The binder covers a patch of 3-hydroxyacyl-ACP dehydratase, from a Lentimicrobiaceae bacterium, where loops, a helix and strands form a largely hydrophobic surface dotted with charges. The binder is a helical miniprotein of 93 residues. All structures and outcomes here are computed predictions, and no binding has been measured.

Target sequence: MLPKKIDISELIPQDIPMIMLDKLINHNSISTTSSLTISSDNIFCFNGQFSEVGIIENIAQTAALRSGYEAYIQGKPPAVGFIGSVKKLKIFKQPTINSTIVTKVEVITELMSALVVKGKVFEGENLIAEGDLNIFLQ

Starting binder: RRRRRRRLVEILRQFAREVEEELDELVSKGGGNSKALNFLKQLRRLIQAVLSMADDDDDDDDAAAAAAALRFFKNNPERLLRIIKRLTKILDQ

The predicted pose of the binder on its target:
Amino acid sequence: MLPKKIDISELIPQDIPMIMLDKLINHNSISTTSSLTISSDNIFCFNGQFSEVGIIENIAQTAALRSGYEAYIQGKPPAVGFIGSVKKLKIFKQPTINSTIVTKVEVITELMSALVVKGKVFEGENLIAEGDLNIFLQ
Amino acid sequence: RRRRRRRLVEILRQFAREVEEELDELVSKGGGNSKALNFLKQLRRLIQAVLSMADDDDDDDDAAAAAAALRFFKNNPERLLRIIKRLTKILDQ
């Protein structure tokens, strides 16, 4: 079930210039996938490359996108969440301006108000970054 | 190596204080639920996440990733702060 007509602004609280994703690509009970085409004026770009901080924020916002979509289909406002921790972050390549990254978050653990996800960032078929995020929802 | 990371953490903490000053100024001018306030709050959250990652660095891969993230804030701190202040003014309008 793909939400092709849903504006991202209805699913997450971030807006320009802090927003670090363009589209909801896919969602199911265990995973959520986003995409981002990296513009030249992105605040987390330096020397033509999307920074590690931008990648962290992109993964975090994809996790928020999962919660936002779940709330949306229930007719509820987006849940507010924040990053509790980032663990085992590996960045194999920094994407360049004008490239498109696809980020998949998979649920590892969901207990009450805590969500642990594994994020994987792709450029084409190549895994360029991955990490575990602990998200606190409210 | 830990000593170098502590220096990078201190640079990020100074940047965090600059962001807090911008937040305080905006609030004192009555900038309640403005887009500028929302932007600075989201930036503060991201800075705290990076600082938290640096404190919890017993894994070699985490240490390298933490250093890389901290370096973004070191590379052009004055330029980045000017961009943030400029964006904050634009968003406050």

Each step mutates the parent sequence, meaning the best binder so far, and only a predicted improvement is carried forward.

Binder F39 rests on target P17, M18 and I43, while binder A69 grazes target E52, V53 and I56. After F39M and A69V together, is the binder predicted to attach better? No, it is predicted to attach far less well. It can no longer be placed reliably on the target, and the effects of the two mutations cannot be separated.

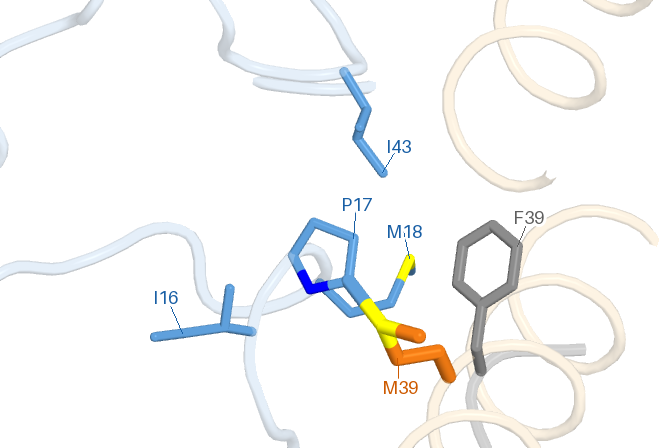
F39M near target I16, P17, M18 and I43, with the old side chain gray, the new one orange and target residues blue. Throughout, dashed lines are the polar contacts of just the one model drawn; the text goes by what most predictions agree on, which may be fewer bonds.

Binder S28 has no steady target contact, and binder D61 forms a salt bridge with target K90. Is predicted binding impaired by S28R with D61E? Not at all; it is enhanced, and both mutations enter the parent sequence. R28 also lacks a steady contact, while E61 keeps the bridge and lies against K90, probably helped by its extra methylene.

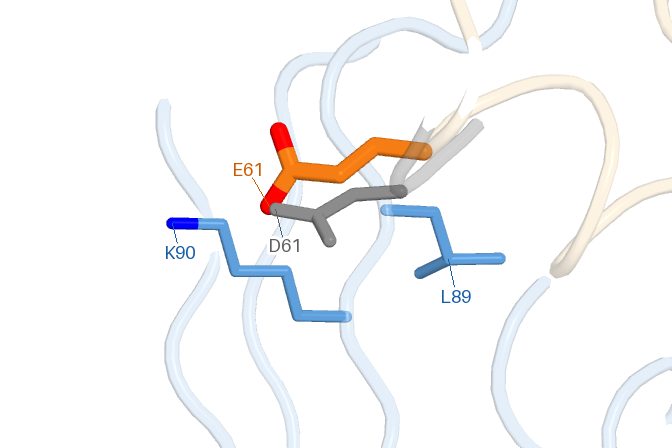
D61E beside target L89 and K90.

Binder Q42, in helix 2, touches target Q14 and M18. Does Q42H reduce the modelled affinity? No, it seems steady, and the parent stays. Histidine keeps both partners and adds target P13, while binder F39 and F72 reach target I43 and F46, respectively. Extra contacts evidently need not bring a gain.

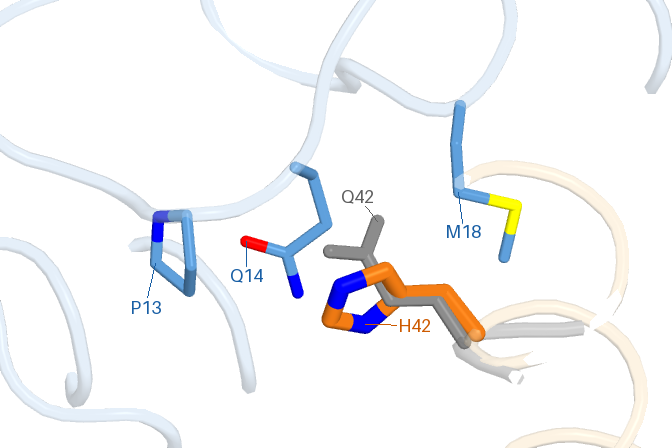
Q42H beside target P13, Q14 and M18.

With binder Q42 against target Q14 and M18, and binder E61 paired with target K90, how does Q42L plus E61D compare with the parent sequence in predicted affinity? It falls far short. No dependable binding arrangement emerges, and this step alone cannot divide the blame between the lost amide and the shortened acid.

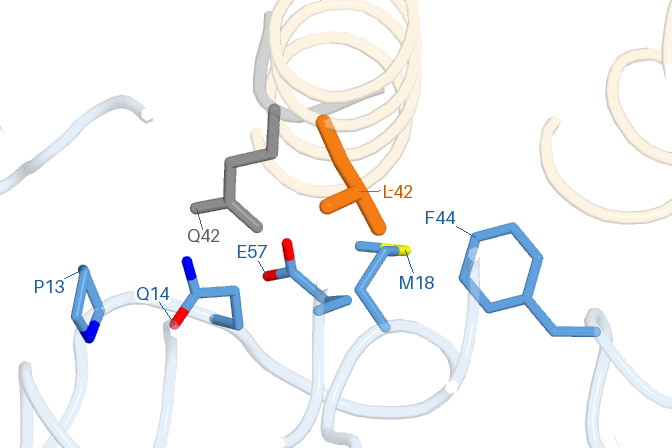
Q42L near target P13, Q14, M18, F44 and E57.

Binder A65, in helix 3, sits against target L89. Could A65I cost the binder some of its predicted grip? No, the grip stays about as before, and the mutation is not kept. Isoleucine adds target I91, and hydrogen bonds appear elsewhere, but binder E61 loses its salt bridge to target K90. Gains and losses may cancel.

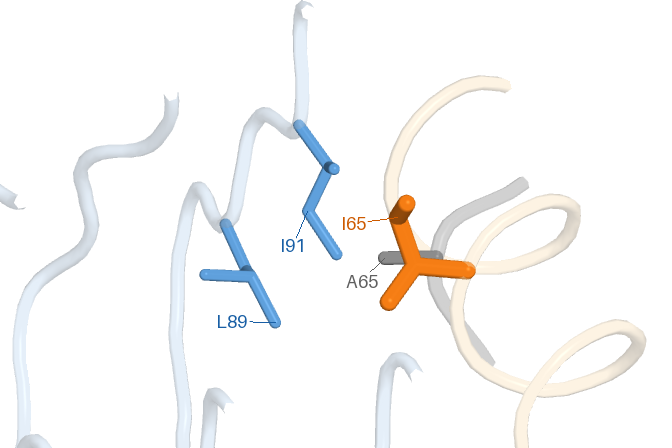
A65I beside target L89 and I91.

Binder E61 lies along target K90 and pairs with its charge. After E61D alone, is the binder expected to attach better? No, it is expected to attach less well. Aspartate makes no steady contact here, which suggests that glutamate's reach matters. The loss is smaller than with Q42L included, so that leucine probably does harm of its own.

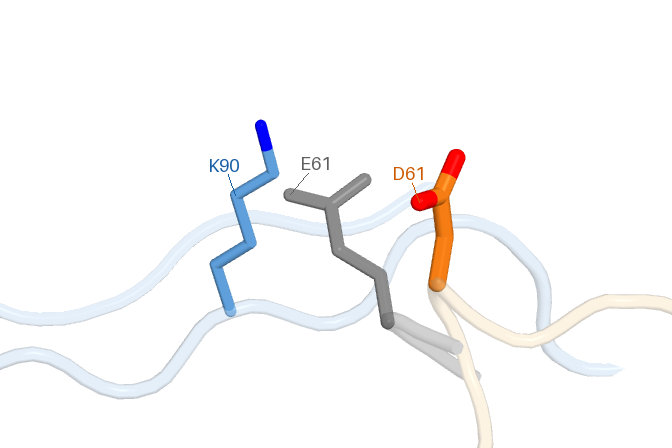
E61D near target K90.

Is predicted binding impaired by E61F, which replaces the acidic partner of target K90 with an aromatic ring? Yes, severely. The ring meets target K87 instead, binder D62 loses its hydrogen bond to the backbone of target K88, and binder N75 leaves target F46. A bulky, uncharged group seems to unsettle this lysine-rich edge.

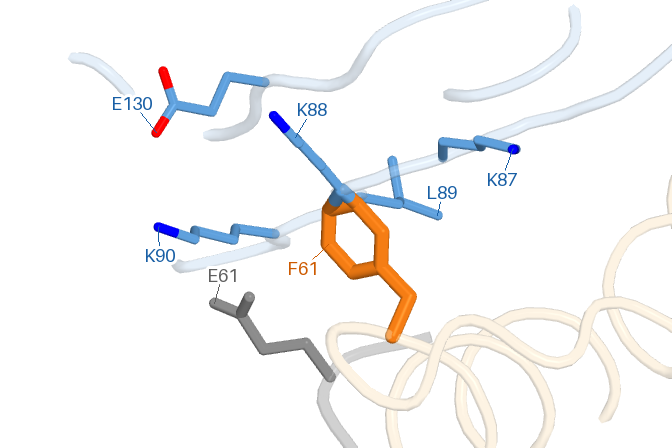
E61F near target K87, K88, L89 and K90.

Binder F39, in helix 2, covers target P17 and M18. Does F39L reduce the computed affinity? Yes, it seems to drop sharply, and the binder's placement becomes uncertain. Leucine is hydrophobic too, so the likely requirement is a broad aromatic face against proline, consistent with the earlier loss involving F39M.

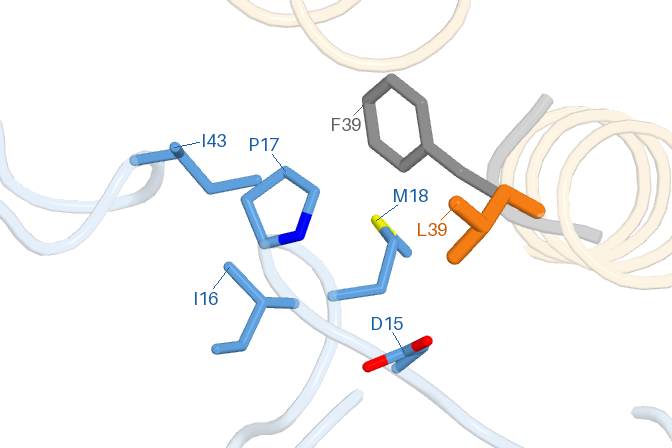
F39L near target D15, I16, P17, M18 and I43.

Given that binder A65 touches target L89, how does A65L compare with the parent sequence in predicted affinity? It falls short. Leucine keeps L89 and adds target E52, so the contacts do not readily explain the loss. Since isoleucine is tolerated, shape may matter more than size.

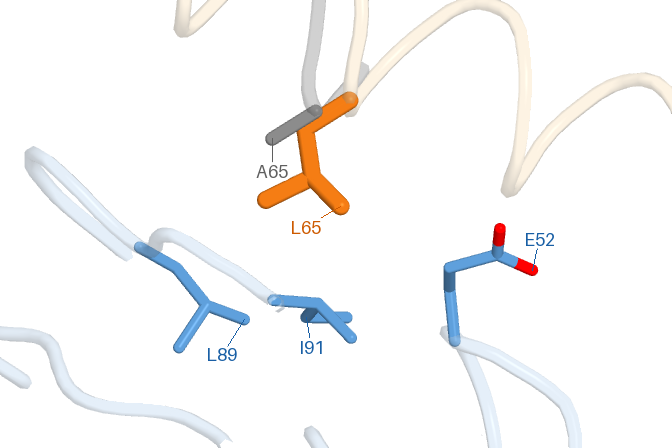
A65L beside target E52, L89 and I91.

Could E61L, at the binder glutamate that bridges to target K90, cost some of the modelled grip? Yes, the grip loosens. Leucine still touches K90 but cannot pair with its charge. Taken with aspartate and phenylalanine, this suggests that the position benefits from both length and negative charge.

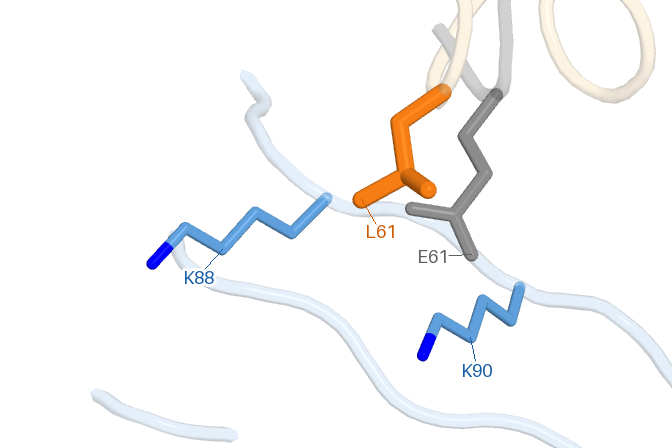
E61L near target K88 and K90.

Binder V50, in helix 2, only brushes target V53. After V50T, is the binder predicted to attach better? No, it is predicted to attach far less well, with no trustworthy placement. So light a contact hardly explains this. Threonine resembles valine in shape, but its hydroxyl may disturb hydrophobic packing within the binder or at the interface.

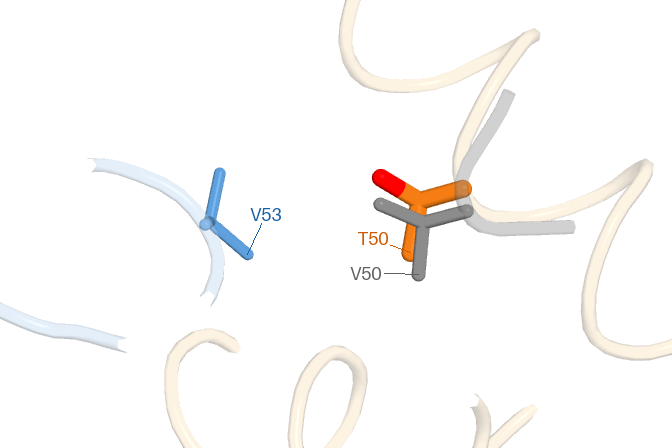
V50T near target V53.

Binder R79, in helix 4, makes glancing contact with target C45. Is computed binding impaired by R79Q? Yes, it is impaired. Glutamine has no steady target contact. Arginine's length or charge may help, although the contacts leave the reason unclear.

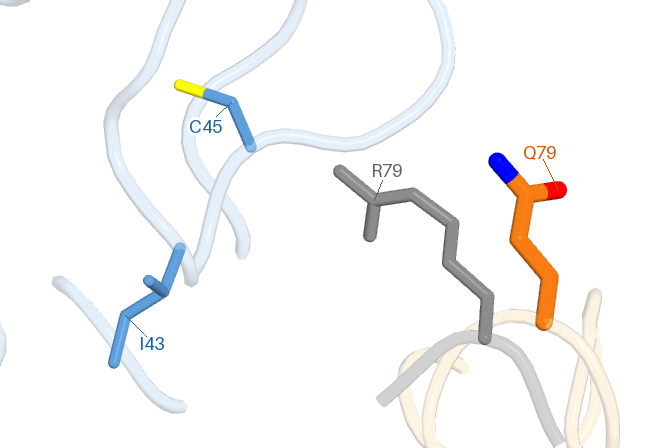
R79Q near target I43 and C45.

Binder K35, in helix 2, just reaches target D15. Does K35L reduce the predicted affinity? Yes, it seems to decrease. Leucine settles against D15 and, despite new contacts nearby, binder M53 leaves target I56. Putting hydrocarbon in place of a positive charge beside a carboxylate is probably unfavorable.

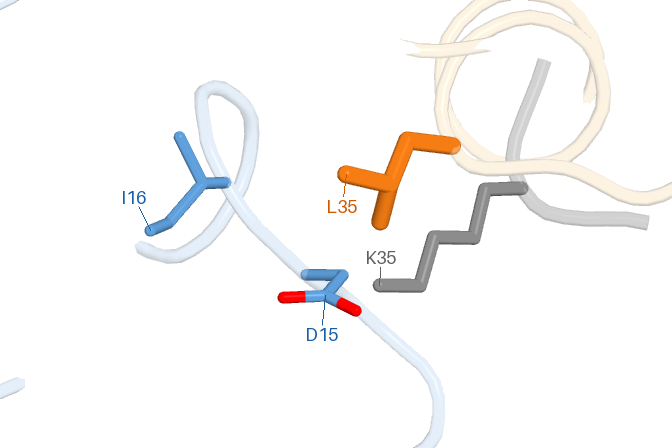
K35L beside target D15 and I16.

Binder Q42 lies against target Q14 and M18. How does Q42N compare with the parent sequence in modelled affinity? It matches closely, so glutamine stays. Asparagine keeps both partners and hydrogen bonds to target Q14, while binder N38 bonds to the backbone of target P13 and D15. This site appears to accept polar side chains of different shapes.

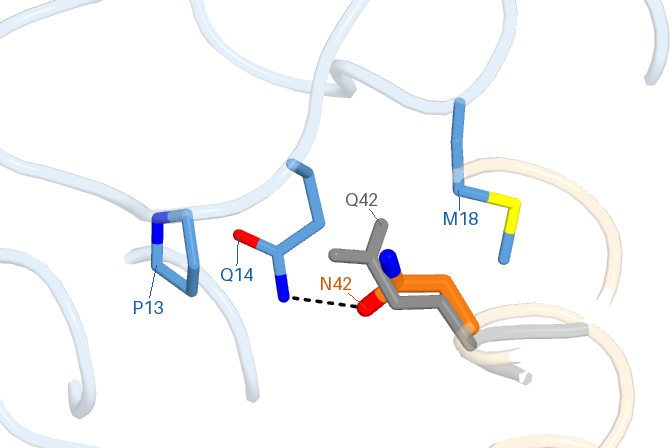
Q42N beside target P13, Q14 and M18.

Could K35R, at the binder lysine that skims target D15, cost some of the predicted grip? No, the grip tightens, and R35 joins the parent sequence. Arginine forms a salt bridge with D15, probably because its longer side chain and broad charged tip reach the carboxylate more readily.

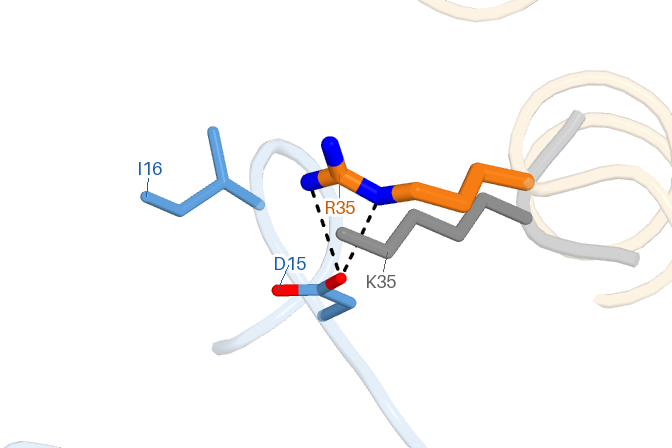
K35R beside target D15 and I16.

Binder L46, in helix 2, nestles among target M18, F44, V53 and E57. After L46M, is the binder expected to attach better? No, it is expected to attach less well. Methionine retains only F44 and V53, suggesting that branched leucine fills this hollow better than a flexible, unbranched chain.

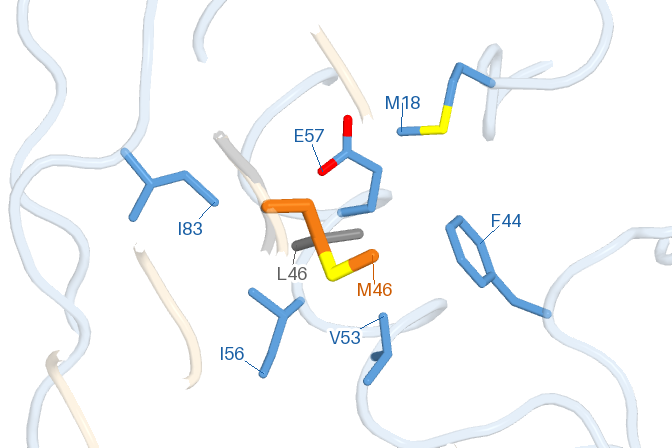
L46M among target M18, F44, V53, I56, E57 and I83.

Binder S52, in helix 2, is only just in contact with target G84. Is predicted binding impaired by S52R? Not at all; it is enhanced, and R52 enters the parent sequence. Arginine hydrogen bonds to the backbone of target I83 and G84. Its length likely brings donors to strand carbonyls that serine cannot reach.

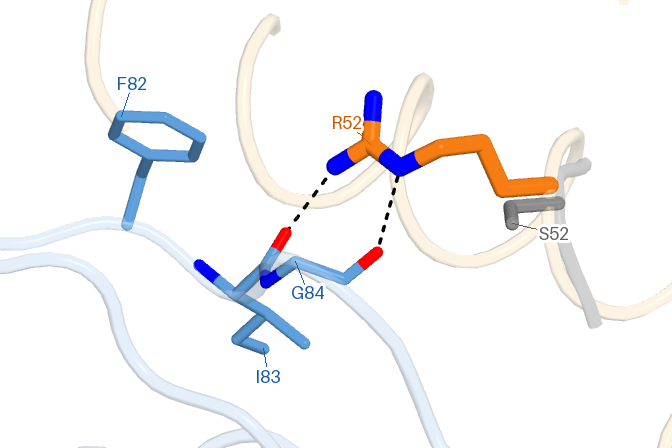
S52R beside target F82, I83 and G84.

Binder L91, in helix 4, lightly touches target I16 and P17. Does L91V reduce the computed affinity? Yes, it seems to decrease. Valine makes no steady target contact and, among other shifts, binder L46 loses target E57. The shorter side chain may leave this end of the helix less well supported.

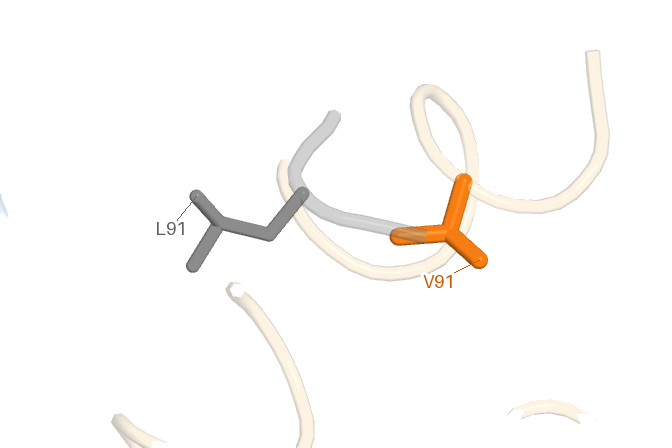
L91V, with the old binder laid onto the new pose and no target residue close enough to draw.

Binder Q14, in helix 1, has no steady target contact, while binder R45 leans on target F82. How does Q14A plus R45I compare with the parent sequence in predicted affinity? It matches closely, and neither mutation is kept. A14 also lacks a steady contact, and I45 still meets F82, suggesting that this contact relies on hydrocarbon more than charge.

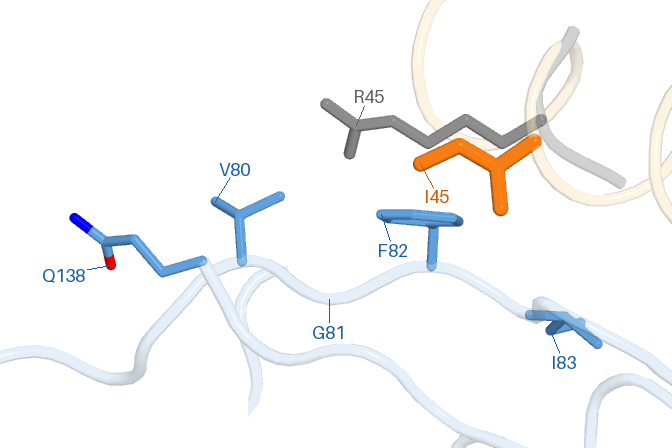
R45I near target V80, G81, F82 and I83.

The best design carries S28R, K35R, S52R and D61E, and is predicted to bind far better than the starting binder, with a confidently modelled interface.

Final sequence: RRRRRRRLVEILRQFAREVEEELDELVRKGGGNSRALNFLKQLRRLIQAVLRMADDDDDDEDAAAAAAALRFFKNNPERLLRIIKRLTKILDQ

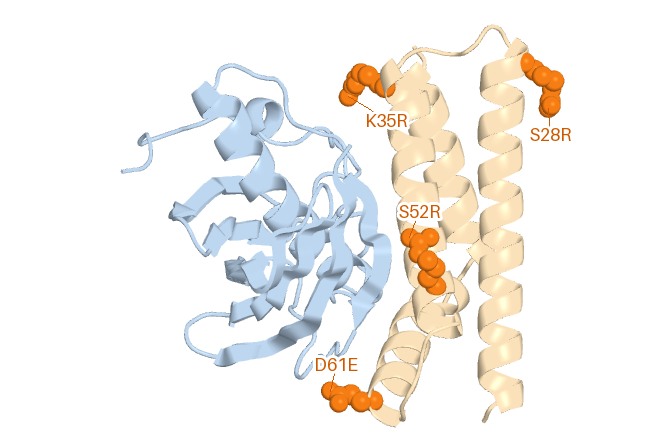
The final complex, with the target pale blue, the binder pale orange and the side chains that differ from the start as orange spheres.

For this target, the predictions favor a closely fitted hydrophobic center: aromatic binder F39 over target P17 and M18, and branched binder L46 against target F44, V53 and E57. Binder M53, F72 and F73 extend that center, though no step tests them. Around it, the predictions favor long charged side chains: arginine at binder position 35 for target D15, arginine at 52 for the backbone of target I83 and G84, and glutamate at 61 for target K90. Binder R28 has no demonstrated benefit of its own.

Binder position 42 accepts glutamine, histidine or asparagine, and 65 accepts alanine or isoleucine but fares worse with leucine. The predictions argue against removing the ring at 39, using methionine at 46, making 50 polar, placing hydrophobic residues at 35 or 61, or shortening 61, 79 or 91, even where the original contact looks slight.